Interviewer: The target is an archaeal restriction system protein with an Mrr-like N-terminal domain, and the binder is a nanobody.

Target sequence: MPRDNEVKLIAKLLLERLANMDKWGGAHSELKRVAKSLPLYIRETAKGKKQINQAVKLLLNQRFLLMKPSTGEWHVSLNPSMKKEIMDFIEENDKEDYKI

Starting design: QVQLQESGGGLVQAGGSLRLSCAASGNTDLIITMGWYRQAPGKERELVASIILDSSTYYADSVKGRFTISRDNAKNTVYLQMNSLKPEDTAVYYCAAEEFSGSSLSFKDEEAYDYWGQGTQVTVSS

Predicted structure:
């Protein structure tokens, strides 16, 4: 599905942001902060916001993300048990040529 | 816009069980958190349980171990399975939903929830 590539690109960006912030296991960040790091054309449009929700769901289903309620807000971290799979996912979706 | 419709309330004896359902309709693609609040007569409305997508959950201490929230994203429906009911659980139960807007993703702040159902009465007799 063409839309699967766009969702996977967003999922890759979320994983990269968390990895760059060194957020693994117990080191978690507010989901809103991670989402705020995404490009404006994604986070400020209805289509992009729907794709962010789909990307988060994809990553949770694959067990790449851990979610925790903390301080009244939802927090997220990378699952250390899935480090190889996470890095493989990032490499598999690290393409210069984005399809629409 | 999103509309929320609760069902499953009623009268039940202490120790019994009920299952509430909340169906979301309309433009539901942006809904990320759904939850259940309740308001007993003369009391403030309080959070009972929340769920983000169909994954992580939060429960108020007063219901932990007795209530279970779950979500079927394909049907845009959230459920509250209420077991071991007590008279203190008597209240109007409200379904609530929060859109992902990029600014806040609270499970606990009542003001963060954008949509509310009309409520369904749960009465637990002693």
């Amino acid at each position: 599905m063409p839309r699967d590539n766009e969702v996977k690109l967003i999922a890759k960006l979320l994983l990269e942001r968390l990895a760059n912030m060194d957020k693994w296991g117990g080191a978690h960040s507010e989901l809103k902060r991670v989402a705020k790091s995404l490009p404006l054309y994604i986070r400020e449009t209805a289509k992009g916001k729907k794709q962010i929700n789909q990307a988060v769901k994809l990553l949770l289903n694959q067990r790449f993300l851990l979610m925790k309620p903390s301080t009244g807000e939802w927090h997220v971290s990378l699952n250390p048990s899935m480090k190889k799979e996470i890095m493989d996912f990032i490499e598999e979706n690290d393409k210069e040529d984005y399809k629409i | 816009q999103v509309q929320l419709q609760e069902s499953g309330g009623g009268l039940v004896q202490a120790g019994g069980s009920l299952r509430l359902s909340c169906a979301a309709s309309g433009n539901t693609d942006l809904i990320i958190t759904m939850g259940w609040y309740r308001q007993a007569p003369g009391k403030e409305r309080e959070l009972v349980a929340s769920i983000i997508l169909d994954s992580s959950t939060y429960y108020a201490d007063s219901v932990k171990g007795r209530f279970t929230i779950s979500r079927d994203n394909a049907k845009n429906t959230v459920y509250l399975q209420m077991n071991s009911l007590k008279p203190e659980d008597t209240a109007v139960y409200y379904c609530a939903a929060e859109e992902f807007s990029g600014s806040s993703l609270s499970f606990k702040d009542e003001e963060a929830y954008d949509y509310w159902g009309q409520g369904t009465q749960v009465t637990v007799s002693s």

How does this design sit on the target?

Designer: Its three binding loops share the site. Numbering sequentially along each chain, Asp29 and Leu30 in CDR1 meet target Lys50, while Thr33 reaches target Trp74. In CDR2, Ile52 and Ser56 lie against target Met67 and Trp74. CDR3 sets Phe100 against the target's helices and Phe107 along its Pro69 to Trp74 stretch. Every structure and binding effect here is computed, not measured.

Interviewer: What happens to binding when the binder carries F107I?

Designer: It probably stays level with the parent sequence, meaning the best design so far. Isoleucine keeps phenylalanine's contacts with target Pro69, Gly72, Glu73 and Trp74, including the backbone hydrogen bond to Gly72, so a ring seems dispensable. Only improvements are carried forward, so Phe107 stays.

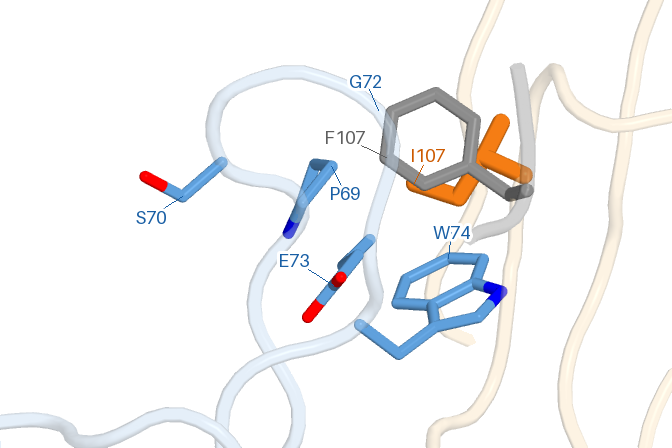
F107I beside target Pro69, Gly72 and Trp74, with the old side chain gray, the new one orange and target residues blue. Here and below, any dashes link polar atoms that lie close in one sampled model; only those that persist from model to model count as bonds in the text.

Interviewer: Evaluate the effect of F107R on affinity.

Designer: Predicted affinity decreases sharply, and no reliable binding arrangement emerges. Since isoleucine is tolerated, the likely problem is placing a charge against the nonpolar rings of target Pro69 and Trp74.

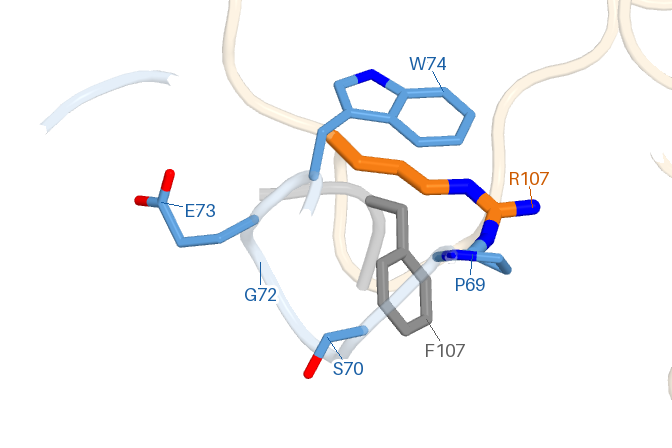
F107R beside target Pro69, Glu73 and Trp74.

Interviewer: Is the I51L+S56R variant predicted to be the better binder?

Designer: No, far worse, with its placement uncertain. Binder Ile51 only grazes target Trp74, but Ser56 rests on it and hydrogen-bonds to the backbone of target Met67. Arginine may be too bulky there, though either replacement could be responsible.

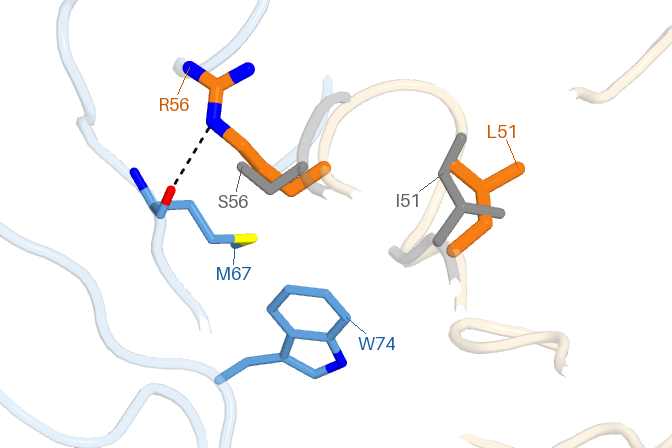
I51L+S56R with target Met67 and Trp74.

Interviewer: Weaker or stronger: the binder with D54W+Y58F?

Designer: Neither, by prediction. Binder Asp54 hardly reaches the target, whereas tryptophan leans on target Lys57. Phenylalanine keeps tyrosine's contact with target Pro69. An added contact need not bring a net gain.

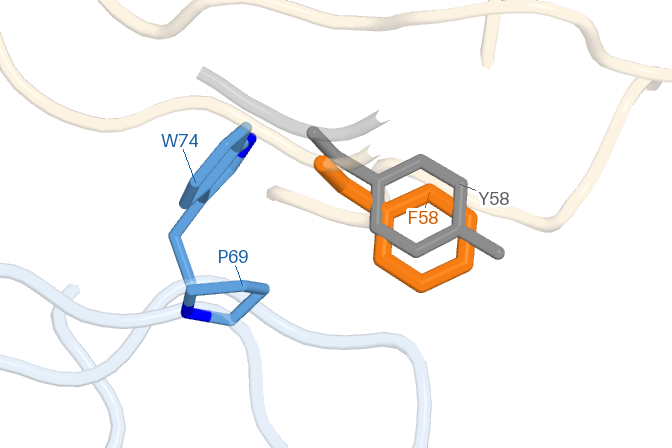
Y58F with target Pro69 and Trp74.

Interviewer: Could I32V give the binder a tighter hold?

Designer: No, the modelled hold is looser. Both side chains only brush target Asn53, but binder Leu105 loses its backbone hydrogen bond with target Trp74. Perhaps isoleucine helps support the neighbouring loop.

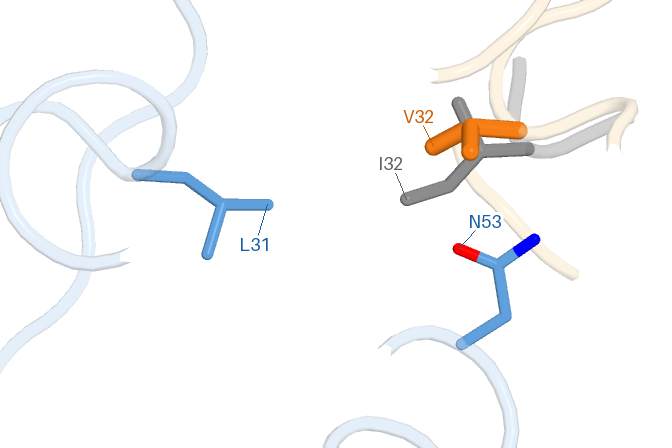
I32V near target Leu31 and Asn53.

Interviewer: Should I prioritize L53V when choosing which binders to make?

Designer: There's no particular reason to; predicted binding is about the same. The side chain trades target Val56 and Lys57 for Leu60. Binder Ile31 and Ile32 gain contacts on that helix while Thr33 loses target Trp74, and these changes may cancel.

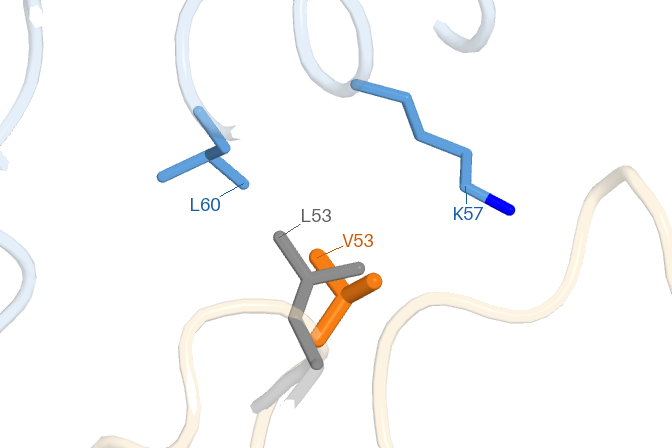
L53V near target Lys57 and Leu60, with the old binder laid onto the new pose.

Interviewer: What happens to binding with I32E?

Designer: It probably deteriorates, although glutamate makes fuller contact with target Asn53 than isoleucine does. Taken with the valine trial, this suggests that both the size and the nonpolar character of binder Ile32 matter.

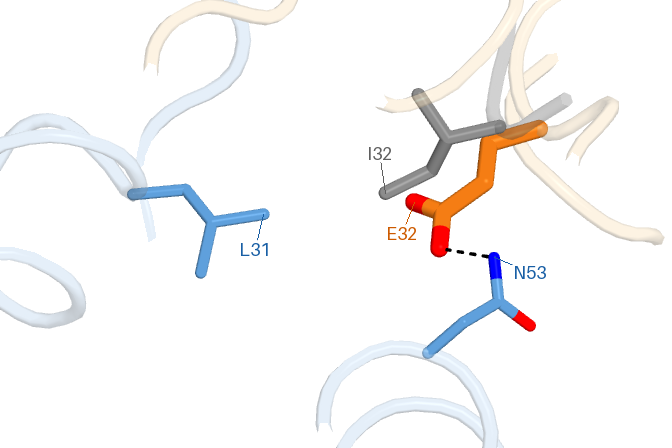
I32E near target Leu31 and Asn53.

Interviewer: Evaluate the effect of S103A on affinity.

Designer: No discernible effect is predicted. Serine and alanine both merely skim target Lys32, so the hydroxyl appears to contribute little.

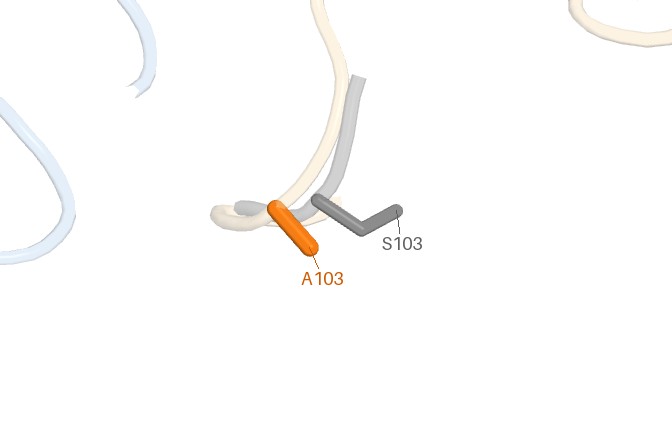
S103A, with no target residue close enough to be drawn.

Interviewer: Is the I52L variant predicted to be the better binder?

Designer: No, worse. Leucine still meets target Met67 and Trp74, but binder Ser56 loses its packing against the former and Thr33 against the latter. Despite new contacts with target Val56 and Leu60, moving the side chain's branch seems to spoil a close fit.

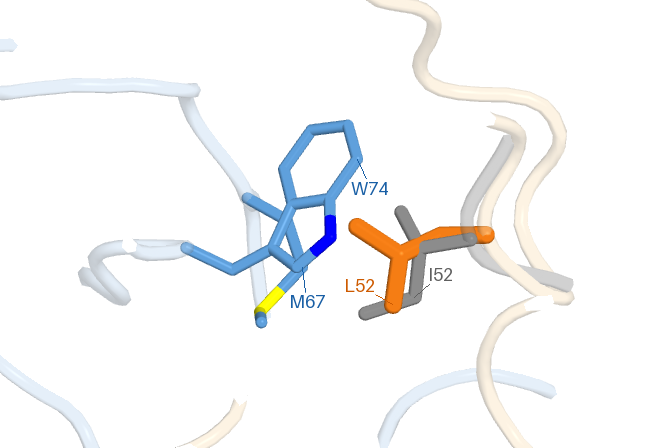
I52L beside target Met67 and Trp74, with the old binder laid onto the new pose.

Interviewer: Weaker or stronger with I32V+F107E?

Designer: Much weaker in the prediction, with no dependable pose. I32V is already harmful alone. Glutamate plausibly adds to that by replacing phenylalanine's nonpolar packing with a negative charge near target Glu73.

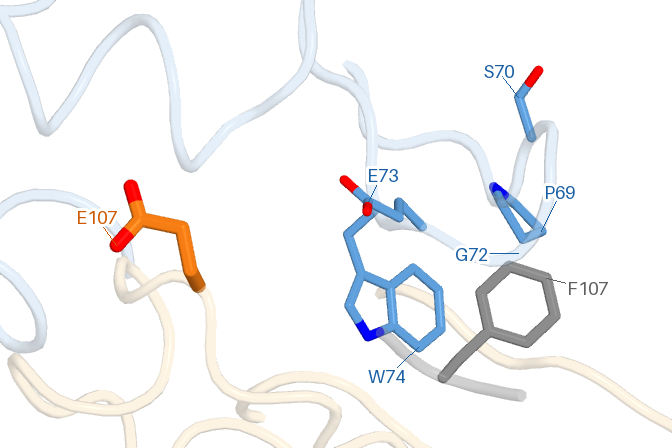
F107E near target Pro69, Glu73 and Trp74, with the variant laid onto the earlier design's pose.

Interviewer: Could Y58W+E98M tighten the hold?

Designer: Yes, a tighter hold is predicted, and this becomes the parent sequence. Tryptophan sits on target Pro69 as tyrosine does, perhaps covering it better with a broader ring. Neither glutamate nor methionine at binder position 98 touches the target consistently, so any effect there is probably indirect. The trial doesn't separate the two replacements.

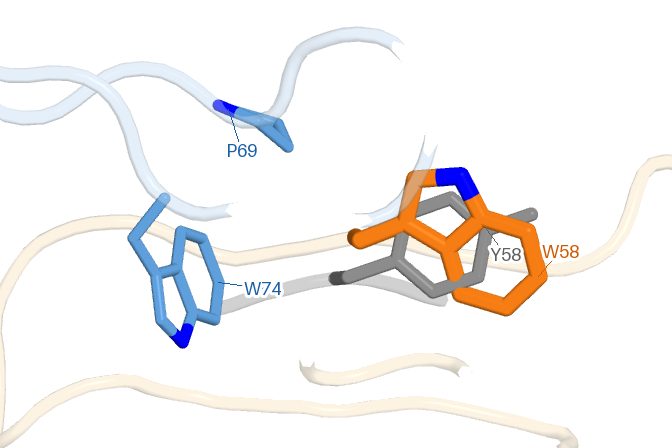
Y58W with target Pro69 and Trp74.

Interviewer: Should I prioritize S50Q+F100M?

Designer: No, deprioritize it; predicted binding falls steeply and the pose becomes uncertain. In the parent sequence, Ser50 lies at the edge of target Trp74, and Phe100 presses against target Ile52 and Asn53. Glutamine might crowd the first site, or flexible methionine might fill the second poorly.

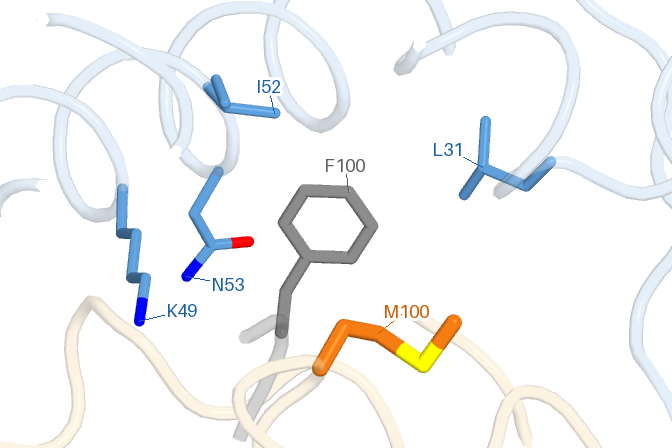
F100M near target Leu31, Ile52 and Asn53, with the variant laid onto the earlier design's pose.

Interviewer: What happens when the binder carries T33I+S106Y?

Designer: Binding probably deteriorates. Isoleucine still touches target Trp74 but cannot make threonine's hydrogen bond to it. That loss may outweigh the new packing of tyrosine on target Glu73, which serine only grazes, and of binder Trp58 on target Trp74. Neither replacement is tested alone.

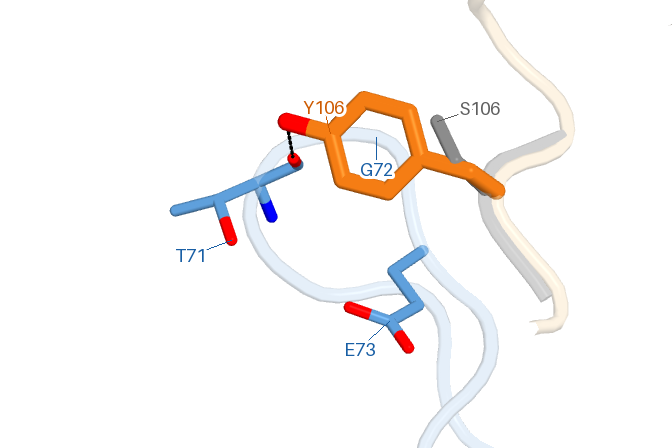
S106Y beside target Thr71, Gly72 and Glu73.

Interviewer: Evaluate the effect of L30W on affinity.

Designer: Computed affinity decreases. Tryptophan keeps leucine's contact with target Lys50 and its backbone hydrogen bond to target Asn53, and adds packing and a hydrogen bond at target Ala46. The contacts don't explain the decline.

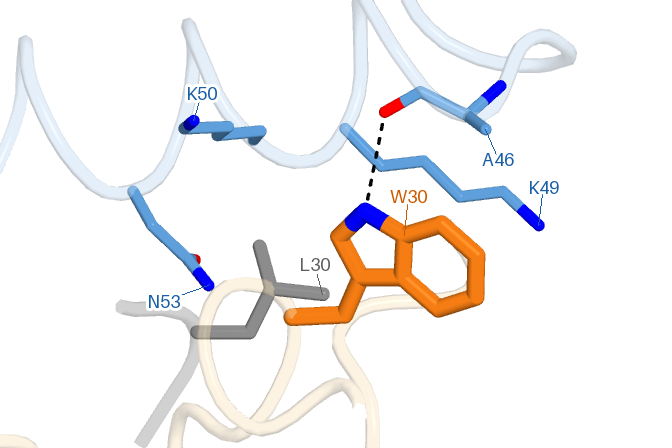
L30W among target Ala46, Lys49, Lys50 and Asn53.

Interviewer: Is the L105V variant predicted to be the better binder?

Designer: Yes, and it becomes the parent sequence. Leucine's contact with target Leu31 and backbone hydrogen bond with target Trp74 give way to valine resting on target Lys32. Binder Glu99 also gains a salt bridge to target Lys49. The shorter side chain may let CDR3 settle more favourably.

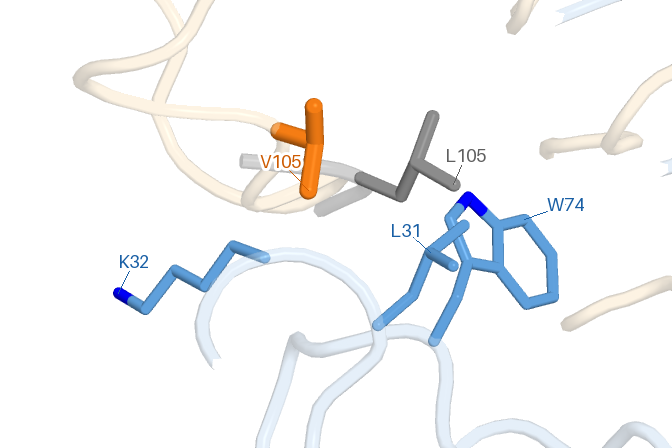
L105V with target Leu31, Lys32 and Trp74.

Interviewer: Weaker or stronger with S55Y+F107W?

Designer: It is expected to be far weaker, with no trustworthy pose. Binder Ser55 scarcely meets target Leu60, while Phe107 already fits along target Pro69 to Trp74. Both replacements add bulk, and either could cause crowding.

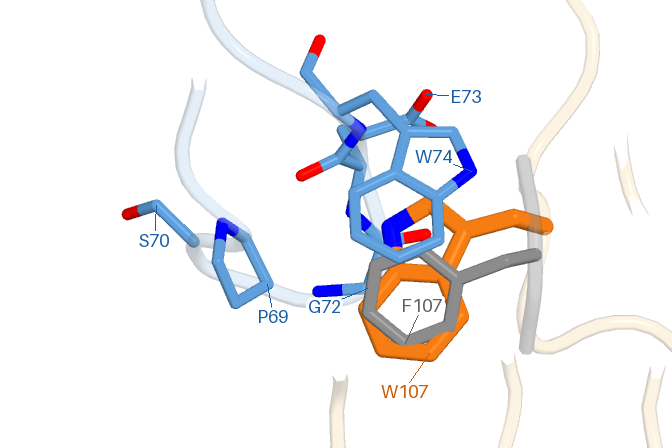
F107W near target Pro69, Gly72 and Trp74, with the variant laid onto the earlier design's pose.

Interviewer: Could F100L+S101L give a tighter hold?

Designer: Yes, the modelled hold is tighter, and both join the parent sequence. Where phenylalanine touches target Ala35 and Ile52, leucine meets target Leu31, Lys32 and Ala35. Binder position 101, previously without a steady partner, now reaches target Ala35, Lys36 and Arg43. Lysine and arginine have nonpolar stems, which may explain why leucines suit this charged surface, though the credit can't be divided. The salt bridge from binder Glu99 is lost.

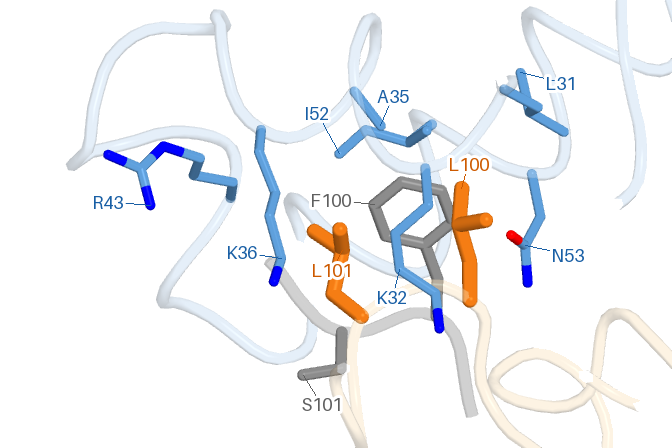
F100L+S101L with target Leu31, Lys32, Ala35, Lys36 and Arg43.

Interviewer: Should I prioritize D29F+E99L?

Designer: No; predicted binding falls a long way. Phenylalanine keeps aspartate's contacts with target Lys50 and Asn53, while leucine loses glutamate's slight touch on target Lys49. Binder Asn27 loses its hydrogen bond to target Lys50, and binder Leu100 and Leu101 part from target Lys32 and Lys36. Removing two negative charges beside so many lysines is a plausible cause.

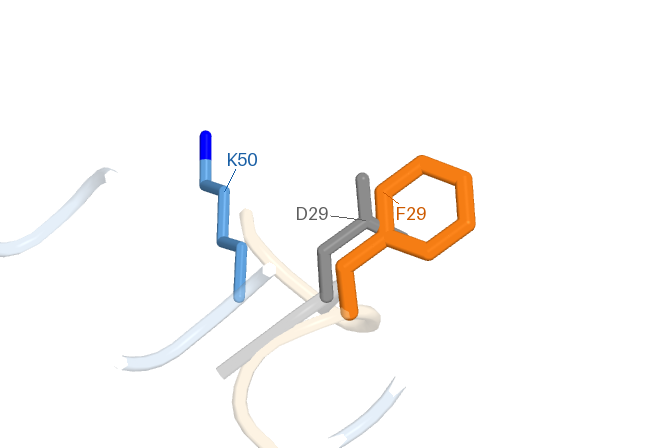
D29F beside target Lys50.

Interviewer: What happens to binding with I31F+I52H?

Designer: It probably deteriorates greatly, and the binder can't be placed reliably. Binder Ile31 only brushes target Asn53, whereas binder Ile52 lies against target Met67 and Trp74. Polar histidine may fit badly where even leucine falls short, but the phenylalanine could contribute too.

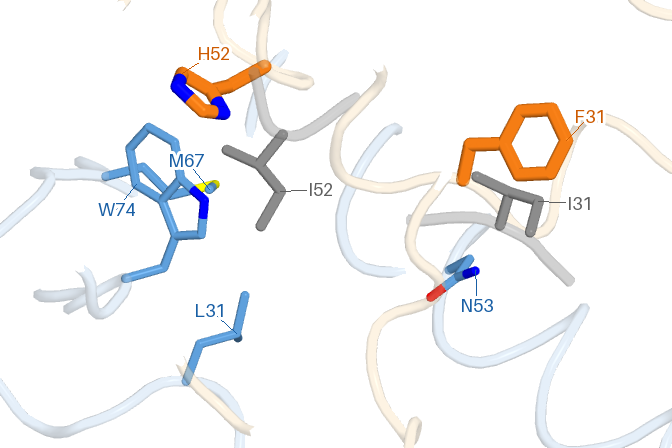
I31F+I52H with target Leu31, Asn53, Met67 and Trp74.

Interviewer: Which design is best overall?

Designer: The one carrying Y58W+E98M+F100L+S101L+L105V. It is predicted to bind far better than the starting design, and its interface is modelled with confidence.

Final design: QVQLQESGGGLVQAGGSLRLSCAASGNTDLIITMGWYRQAPGKERELVASIILDSSTWYADSVKGRFTISRDNAKNTVYLQMNSLKPEDTAVYYCAAMELLGSSVSFKDEEAYDYWGQGTQVTVSS

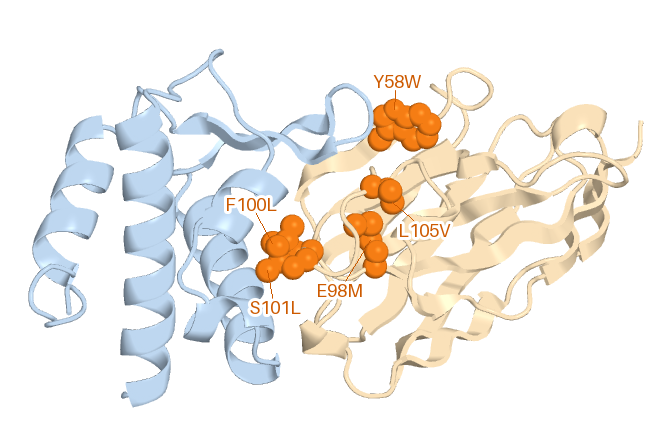
The whole final complex, with the target pale blue, the binder pale orange and side chains that differ from the start as orange spheres.

Interviewer: What does this target want from a binder?

Designer: Around target Met67, Pro69 and Trp74, the predictions favor closely fitted nonpolar side chains: binder Ile52, an aromatic ring at 58, and phenylalanine or isoleucine at 107, whose backbone bonds to target Gly72. Small binder residues, Thr33 and Ser56, supply hydrogen bonds alongside.

Around target Leu31 to Arg43, they favor aliphatic residues in CDR3, namely the leucine pair at 100 and 101 and valine at 105. Near target Lys49, Lys50 and Asn53, they favor keeping binder Leu30 and Ile32 and the acidic pair Asp29 and Glu99.

They argue against a charge at binder position 107, reshaping binder Ile32 or Ile52, and tryptophan at 30. Extra bulk at binder positions 50, 55, 56 and 107 is suspect too, though that evidence comes only from paired replacements. Fit appears to matter more here than simply adding contacts.